A glycine in one of the target's helices lay at the centre of this site, where its lack of a side chain let both antibody chains come close to the backbone. The target was the extradiol ring-cleavage dioxygenase LigAB LigA subunit domain-containing protein from Ktedonobacteria, possibly a single domain of it, and the binder was an antibody Fv. All structures and binding outcomes described here were computed, and none was measured.

Target sequence: MSWKMINRILGLASVNQNFRQQLQRDPRATLEAYGFELTSEELEAICSYASLPFLQFCRRLMEDFGQDETIQ

Starting design: VH: QVQLVQSGAEVKKPGSSVKVSCKASGYTDGDFVFNWVRQAPGQGLEWIGQILPDFGFKNYNAKFQGRVTITVDKSTTTAYMELSSLRSEDTAVYFCAGAPIPEDDELRTYWGQGTTVTVSS VL: DIQMTQSPSSLSASVGDRVTITCKASQDISNLLAWYQQKPGKAPKFLIYYANKLSWGVPDRFSGSGSGTDFTLTISSLQPEDFATYFCQQYIMFPLTFGQGTKLEIK

Predicted starting complex, target first:
């Protein structure tokens, strides 16, 4: 369930530059405004990586949460 | 110059599957996003899903969840879209569309030529 | 899902005419709207992004405006190659959704 949410966040950020920039500047407010529901672990990981360049940000999150693509 | 070339037209029976390919040339960087879009005859465009090759993450339109699989072969820069349990309403032209993740304000979107899939008994 | 509604569904015009096509979103999409041109048997061609920015190689007779829920594509002086179907598309949220199209025909 949470893995699917991380996929949606990163996929949206790849096509929506406003969301991408807002997410990296203020992840908590941006995720709340877009209505994304995350575990505390996922939210903390996003916040801790937000200062990384976007591609590194994506890579770190996929390493943390991207192990099982069969979960929907 | 980026070019997307899709596989040829397919005629399928209901209940079968189709796998359409989309080869990108002139762009091999891993920050490219593939999207799949379809257009039924006389109808508008419908987004099917996306894949980002370097990260392995995929997003599907819920309408197709459970019937569609989008994959990529990074070595050939080729995306695939497989749609299963085909029905007559799946008859459409299937397009791949690709874009680099923009580092500036300029968006670039490239389209394949389309692949006609006809589902008939 | 965000519904995109275009009007008119079809339009007849002559070469040299000024043409206006509208697109309404079912909710606020800010300026995250694209316009596409599609000719029969061809893939869509990317025209405009961010509601008003012309894609590379698009003639300046094309312009876009709007923000929020109401958007407009304008062709200032219609050329023979502009007879096509035009689609708007929102990209603020998944699923990405398109308008049903506006067919622009020669009068």
């Amino acid at each position: 369930m949470s893995w699917k949410m991380i996929n949606r966040i990163l996929g949206l950020a790849s096509v929506n530059q406003n969301f991408r920039q807002q997410l990296q500047r203020d992840p908590r407010a941006t995720l709340e405004a877009y209505g994304f529901e995350l575990t505390s672990e996922e939210l903390e990981a996003i916040c801790s990586y937000a200062s990384l360049p976007f591609l590194q940000f994506c890579r770190r999150l996929m390493e943390d949460f991207g192990q099982d693509e069969t979960i929907q | 110059q980026v070019q997307l070339v899709q596989s040829g037209a397919e005629v399928k029976k209901p209940g079968s599957s189709v796998k359409v390919s989309c080869k990108a040339s002139g762009y091999t960087d891993g920050d490219f996003v593939f999207n799949w879009v379809r257009q039924a005859p006389g109808q508008g465009l419908e987004w099917i899903g996306q894949i980002l090759p370097d990260f392995g993450f995929k997003n599907y339109n819920a309408k197709f969840q459970g019937r569609v699989t989008i994959t990529v072969d990074k070595s050939t820069t080729t995306a695939y879209m497989e749609l299963s349990s085909l029905r007559s309403e799946d008859t459409a032209v299937y397009f791949c569309a690709g874009a680099p993740i923009p580092e500036d304000d300029e968006l670039r979107t490239y389209w394949g030529q389309g692949t006609t899939v006809t589902v008939s008994s | 899902d965000i519904q995109m509604t275009q009007s008119p569904s079809s339009l007849s015009a002559s070469v040299g005419d000024r043409v206006t096509i509208t697109c309404k979103a079912s909710q606020d999409i800010s300026n995250l709207l694209a316009w596409y041109q599609q000719k029969p048997g061809k893939a869509p061609k990317f025209l405009i992004y961010y509601a008003n920015k012309l894609s590379w190689g698009v003639p300046d007779r094309f312009s876009g405006s709007g923000s929020g829920t109401d958007f407009t594509l304008t062709i200032s002086s219609l050329q023979p190659e502009d007879f096509a179907t035009y689609f708007c598309q929102q990209y603020i949220m998944f699923p990405l959704t398109f308008g049903q199209g506006t067919k622009l025909e020669i009068k």

Numbering is sequential along each chain. The prefixes H: and L: mark the antibody's heavy and light chains, and unprefixed residues, such as that glycine, G11, belong to the target. Each change was made on the best design so far and compared with it.

## Step 1: H:D105Y

H:D105, a CDR-H3 aspartate that only grazed Q17, became tyrosine. Predicted binding was essentially unchanged, and the change was dropped. The tyrosine hydrogen-bonded to Q17 through its own backbone, an interaction that needs no aromatic ring.

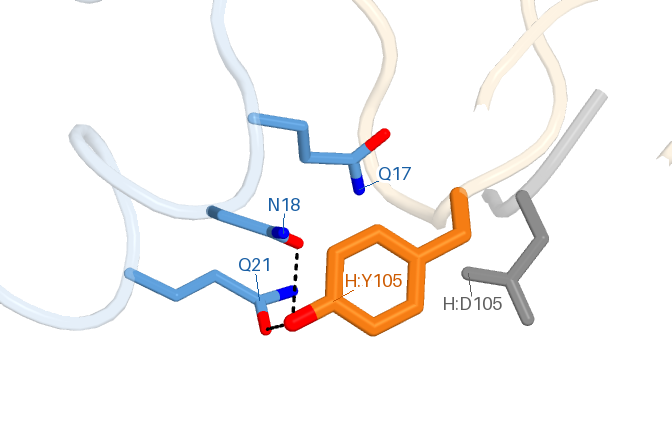
H:D105Y near Q17, N18 and Q21, with the old side chain gray, the new one orange and target residues blue. Only one of the repeated predictions is pictured each time, with dashes for its possible hydrogen bonds; only those that persist from model to model count as bonds in the text.

## Step 2: H:F55D

In CDR-H2, H:F55 lay against L55, C58 and R59 and was replaced by aspartate. The variant was far less likely to bind, by the model, and was discarded. It could not be placed reliably on the target. Despite the nearby positive charge of R59, a short carboxylate was probably a poor cover for this largely nonpolar patch.

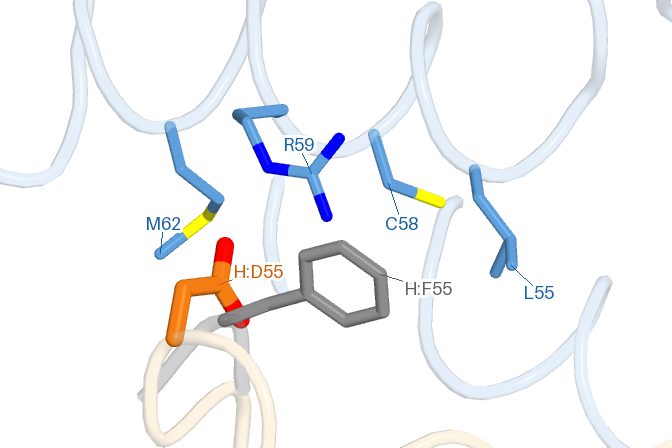
H:F55D, laid onto the earlier design's pose, with L55, C58, R59 and M62.

## Step 3: L:Y91F

This change removed the hydroxyl from L:Y91, a CDR-L3 residue that brushed L12, V15 and N16. It made no appreciable difference to predicted binding and was not kept. Phenylalanine stayed in faint contact with V15 and N16, while H:L52 lost its packing against S14. The hydroxyl appeared dispensable.

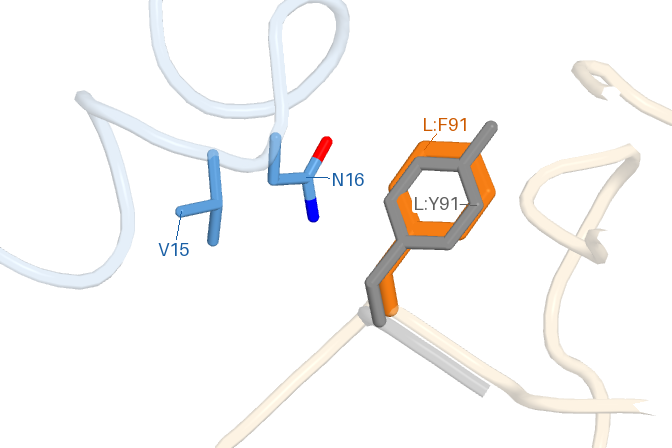
L:Y91F beside V15 and N16.

## Step 4: L:F94W

L:F94 in CDR-L3 rested on G11, L12 and V15 and was enlarged to tryptophan. This was predicted to impair binding, so phenylalanine stayed. The model found no dependable binding arrangement; the larger ring system may have been too bulky so close to the helix.

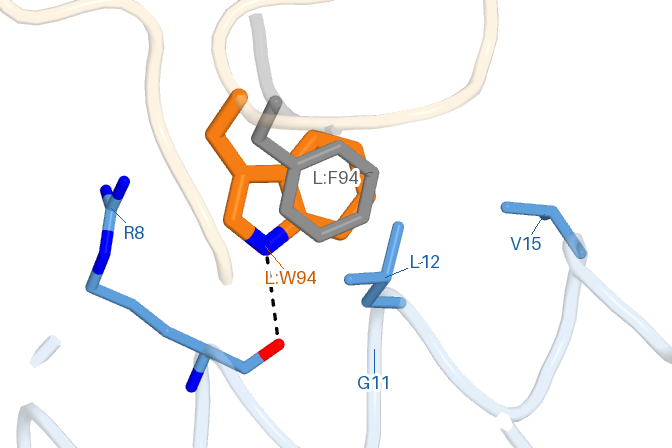
L:F94W with R8, G11, L12 and V15.

## Step 5: H:F57Y

H:F57 in CDR-H2, which covered N7, L10, G11 and M62, gained a hydroxyl. The variant was about as likely to bind, by the model, and was set aside. Tyrosine hydrogen-bonded to the backbone of C58 and M62 and kept the other packing, except against G11. The new bonds may merely have repaid the cost of taking a hydroxyl out of water.

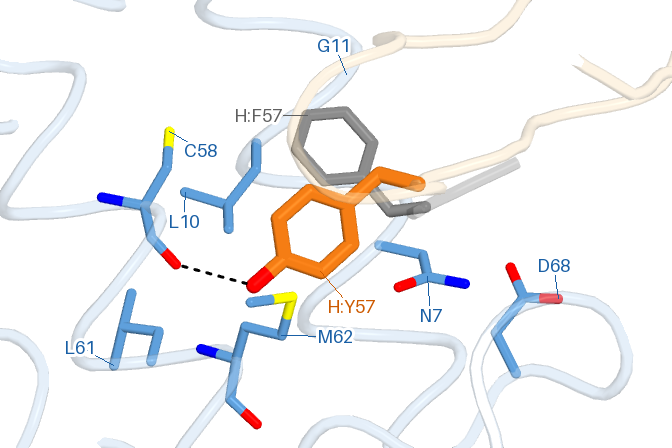
H:F57Y among N7, L10, G11, C58 and M62.

## Step 6: L:F94L

The ring of L:F94, on G11, L12 and V15, was exchanged for leucine. The change was predicted to improve binding and gave a new best design so far. Leucine held on to G11 and L12 but not V15, and packing was also lost between H:L52 and S14 and between L:L32 and N18. Contacts alone therefore did not explain the gain. Taken with the tryptophan result, it suggested that a smaller hydrophobic group sat more comfortably against the helix.

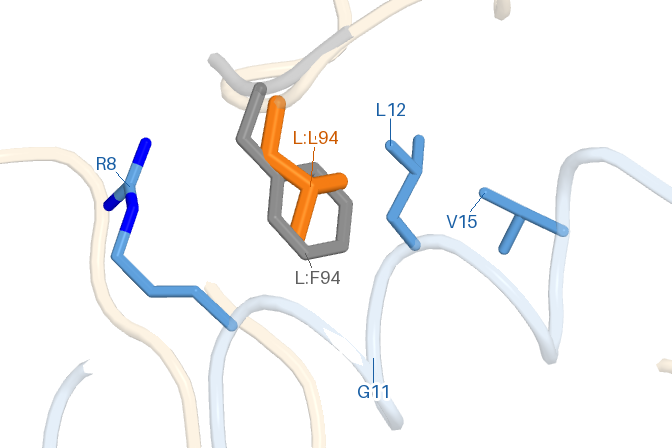
L:F94L with R8, G11, L12 and V15.

## Step 7: L:I92H

L:I92 in CDR-L3, whose backbone hydrogen-bonded to N16, became histidine. This design was more likely to bind, by the model, and was carried forward. The backbone bond survived, histidine settled against Y34, and L:L32 regained its packing with N18. Contact between the imidazole and the tyrosine ring was a plausible source of the benefit.

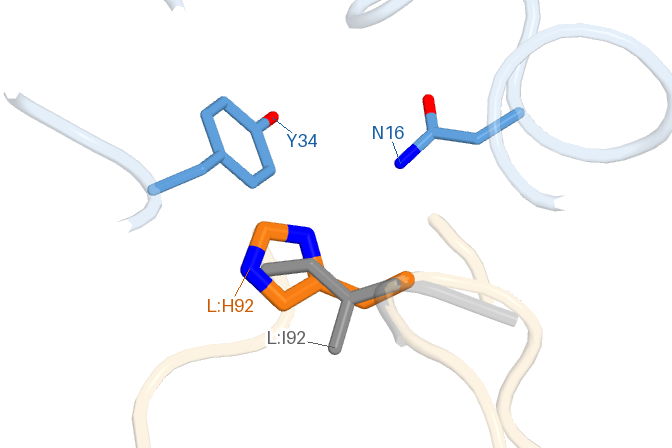
L:I92H beside N16 and Y34.

## Step 8: L:S30F

In CDR-L1, L:S30 made only glancing contact with N18 and was replaced by phenylalanine. Predicted binding stayed level, and serine was retained. The ring found no lasting partner, and L:L32 slipped from N18. This polar edge apparently offered little to a hydrophobic group.

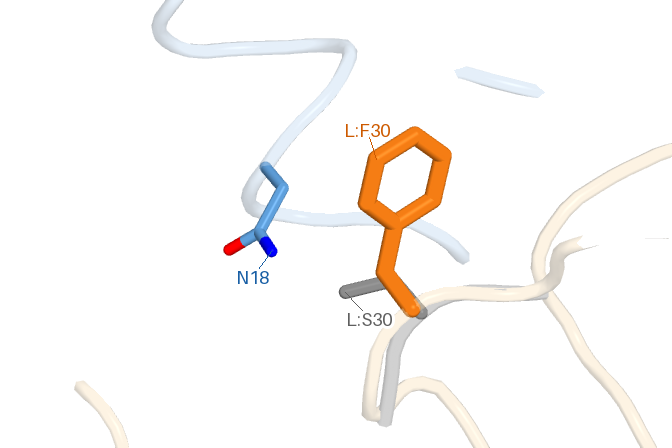
L:S30F near N18.

## Step 9: H:F55L

Leucine was tried in place of H:F55, against L55, C58 and R59. The model rated binding about equally likely, so phenylalanine remained. Leucine reached the same target residues. Set beside the aspartate result, this implied that nonpolar bulk mattered here more than aromaticity.

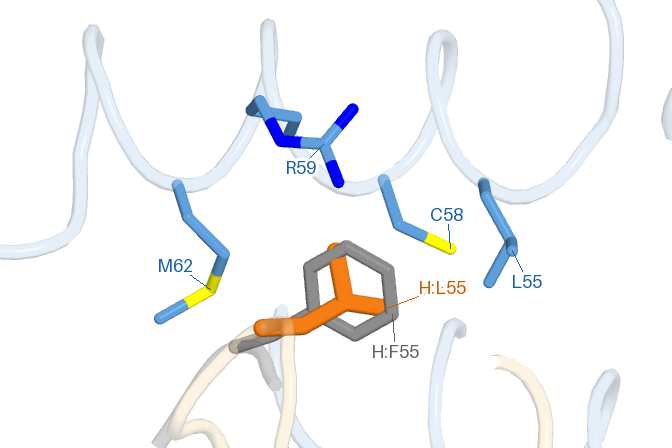
H:F55L with L55, C58, R59 and M62.

## Step 10: L:S30E

L:S30, still at the fringe of N18, was changed to glutamate. The substitution was predicted to improve binding and was adopted. Glutamate hydrogen-bonded to N18, and L:L32 added packing against N16. Longer than serine and, unlike phenylalanine, able to accept a hydrogen bond, it probably suited the asparagine's amide better than either.

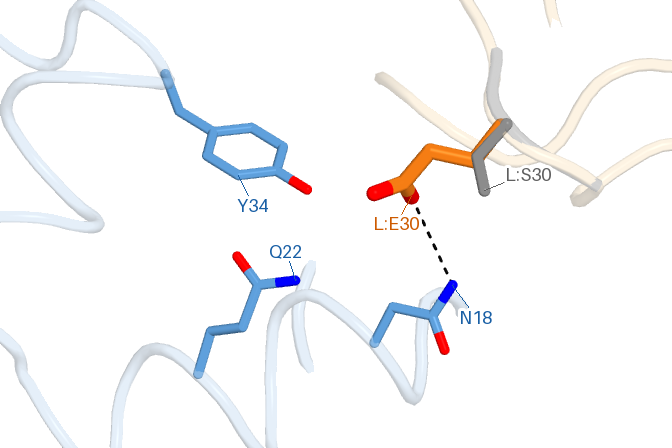
L:S30E with N18, Q22 and Y34.

## Step 11: L:M93R

L:M93 in CDR-L3, by now only lightly touching L12 and Y34, became arginine. Binding was predicted to be much the same, and the change was dropped. Arginine lay along Y34 and hydrogen-bonded to its backbone, though the cost of restraining a long, charged side chain may have offset this.

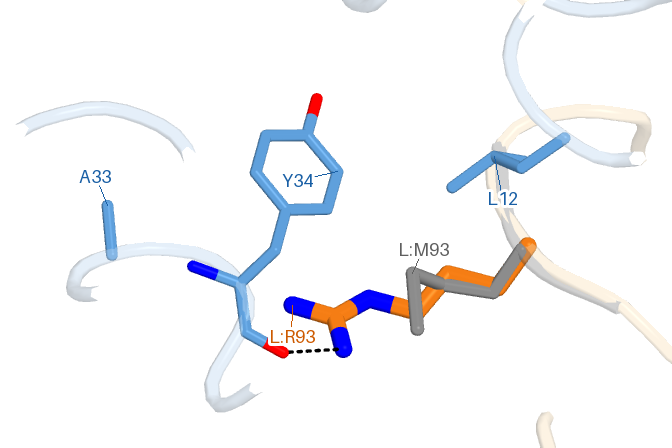
L:M93R near L12, A33 and Y34.

## Step 12: L:L32Q

Glutamine replaced L:L32, which sat against N16 and N18 in the CDR-L1 contact region. The model saw no clear gain or loss, and leucine stayed. Glutamine kept the same packing, while L:E30 switched its hydrogen bond from N18 to Y34 and L:N31 bonded to N18 instead. The polar network seemed to rearrange without net benefit.

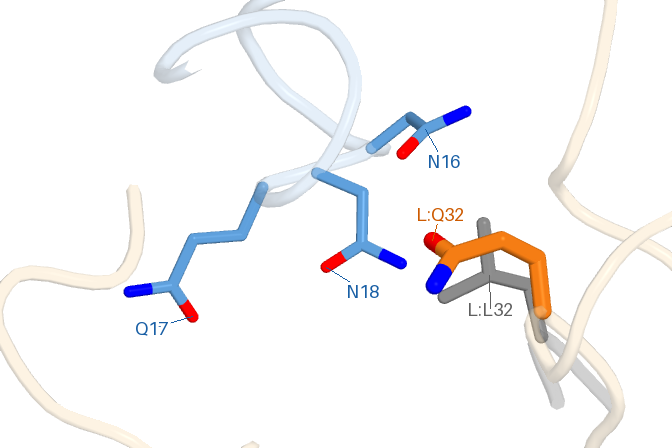
L:L32Q beside N16, Q17 and N18.

## Step 13: H:L52I

H:L52 in CDR-H2, now just skimming S14, was swapped for its isomer isoleucine. The swap was predicted to be neutral and was not kept. Isoleucine was equally marginal at S14, so moving the branch point probably mattered little.

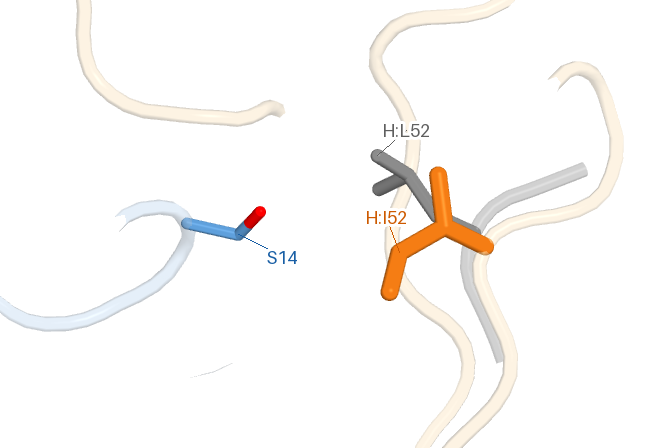
H:L52I near S14.

## Step 14: L:Y91S

L:Y91, in faint contact with V15 and N16, was cut back to serine. Predicted binding hardly moved, and tyrosine was retained. Serine met V15 and hydrogen-bonded to its backbone. Elsewhere, H:I101 and H:P102 closed onto R20 and L:N31 bonded to N18, but H:N59 lost its bond to the R8 backbone. These shifts may have cancelled out; as with phenylalanine, the position looked tolerant.

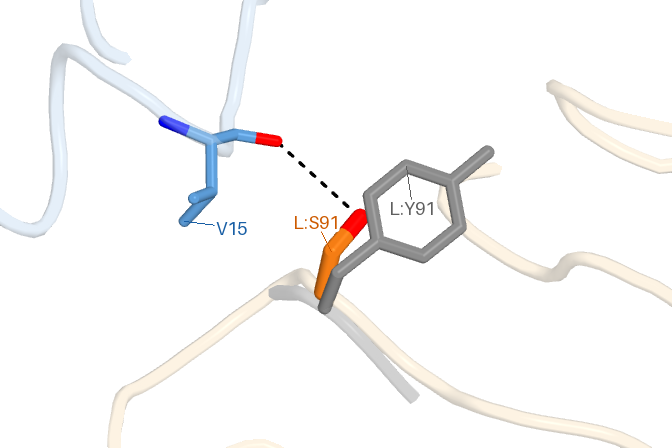
L:Y91S beside V15.

## Step 15: H:K58R

H:K58 in CDR-H2, at the edge of N7, became arginine. The likelihood of binding was similar, by the model, and lysine stayed. Arginine only brushed N7 and E69, apparently too loosely to profit from the glutamate's opposite charge.

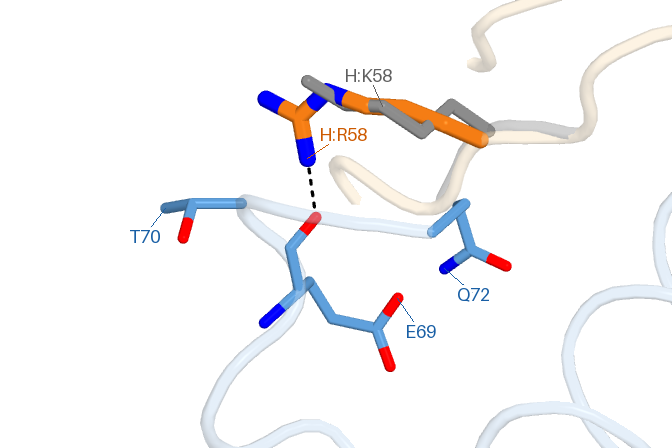
H:K58R near E69, T70 and Q72.

## Step 16: H:E103D

H:E103 in CDR-H3, which grazed Q17 and R20, was shortened to aspartate. This had little predicted effect on binding and was set aside. Aspartate made no persistent target contact, H:F57 lost N7, and H:N59 lost its bond to the R8 backbone. The glutamate had probably contributed little.

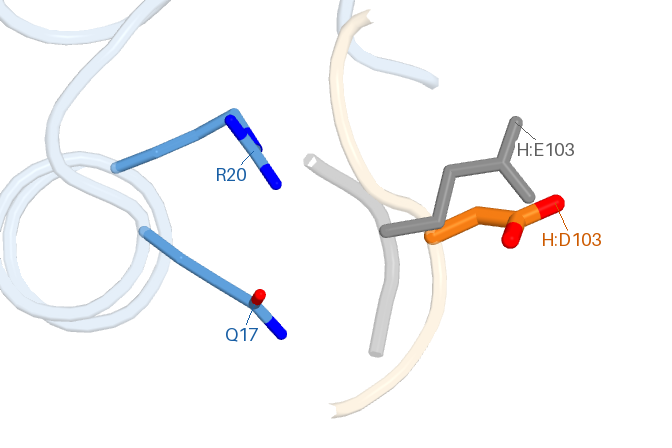
H:E103D near Q17 and R20.

## Step 17: L:L96D

L:L96 in CDR-L3, lightly touching V15, was replaced by aspartate. The variant was less likely to bind, by the model, and was rejected. Aspartate had no stable partner on the target, and H:F57 lost N7, although L:N31 bonded to N18. A charge beside the nonpolar V15, in a position that usually also helps pair the antibody chains, was probably costly to shield from water.

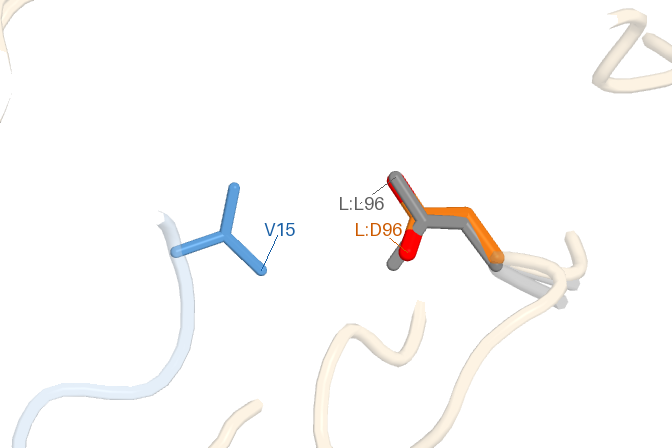
L:L96D near V15.

## The resulting design

The best design overall came from step 10 and carried L:F94L + L:I92H + L:S30E. By the model it was far more likely to bind than the starting design, although its interface was predicted with only moderate confidence.

Final design: VH: QVQLVQSGAEVKKPGSSVKVSCKASGYTDGDFVFNWVRQAPGQGLEWIGQILPDFGFKNYNAKFQGRVTITVDKSTTTAYMELSSLRSEDTAVYFCAGAPIPEDDELRTYWGQGTTVTVSS VL: DIQMTQSPSSLSASVGDRVTITCKASQDIENLLAWYQQKPGKAPKFLIYYANKLSWGVPDRFSGSGSGTDFTLTISSLQPEDFATYFCQQYHMLPLTFGQGTKLEIK

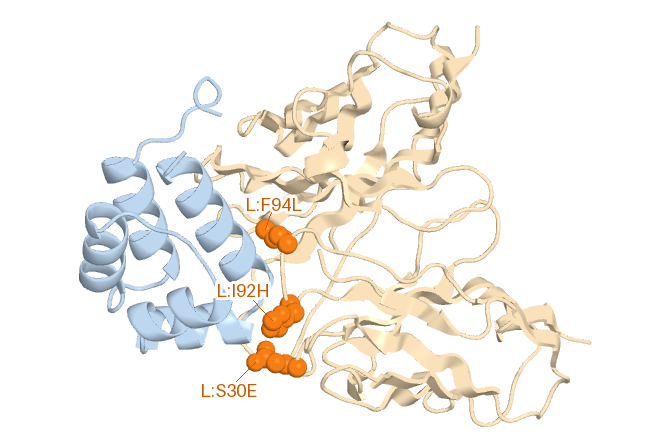
The final complex, with the target pale blue, the binder pale orange and side chains that differ from the start as orange spheres.

The predictions favored nonpolar cover over the target's helical face. H:F55 needed hydrophobic bulk, phenylalanine or leucine, against L55, C58 and R59. H:F57 covered N7, L10, G11 and M62, where tyrosine served equally well, and L:L94 suited G11 and L12 better than either aromatic tried. Around the polar stretch from N16 to N18, they favored a hydrogen-bond acceptor such as L:E30 for N18, and L:H92, which kept a backbone bond to N16 while meeting Y34.

The remaining interface included H:Q50 at G11, H:N59 at the N7 and R8 backbone, H:I101 at S14 and F54, the H:P102 backbone at R20, and L:Y50 at Q17. These positions were never varied, so their preferences remained unknown. The predictions argued against aspartate at H:55 or L:96 and against tryptophan at L:94, and they gave no reward for extra hydrogen bonds alone, several of which left modelled binding where it was.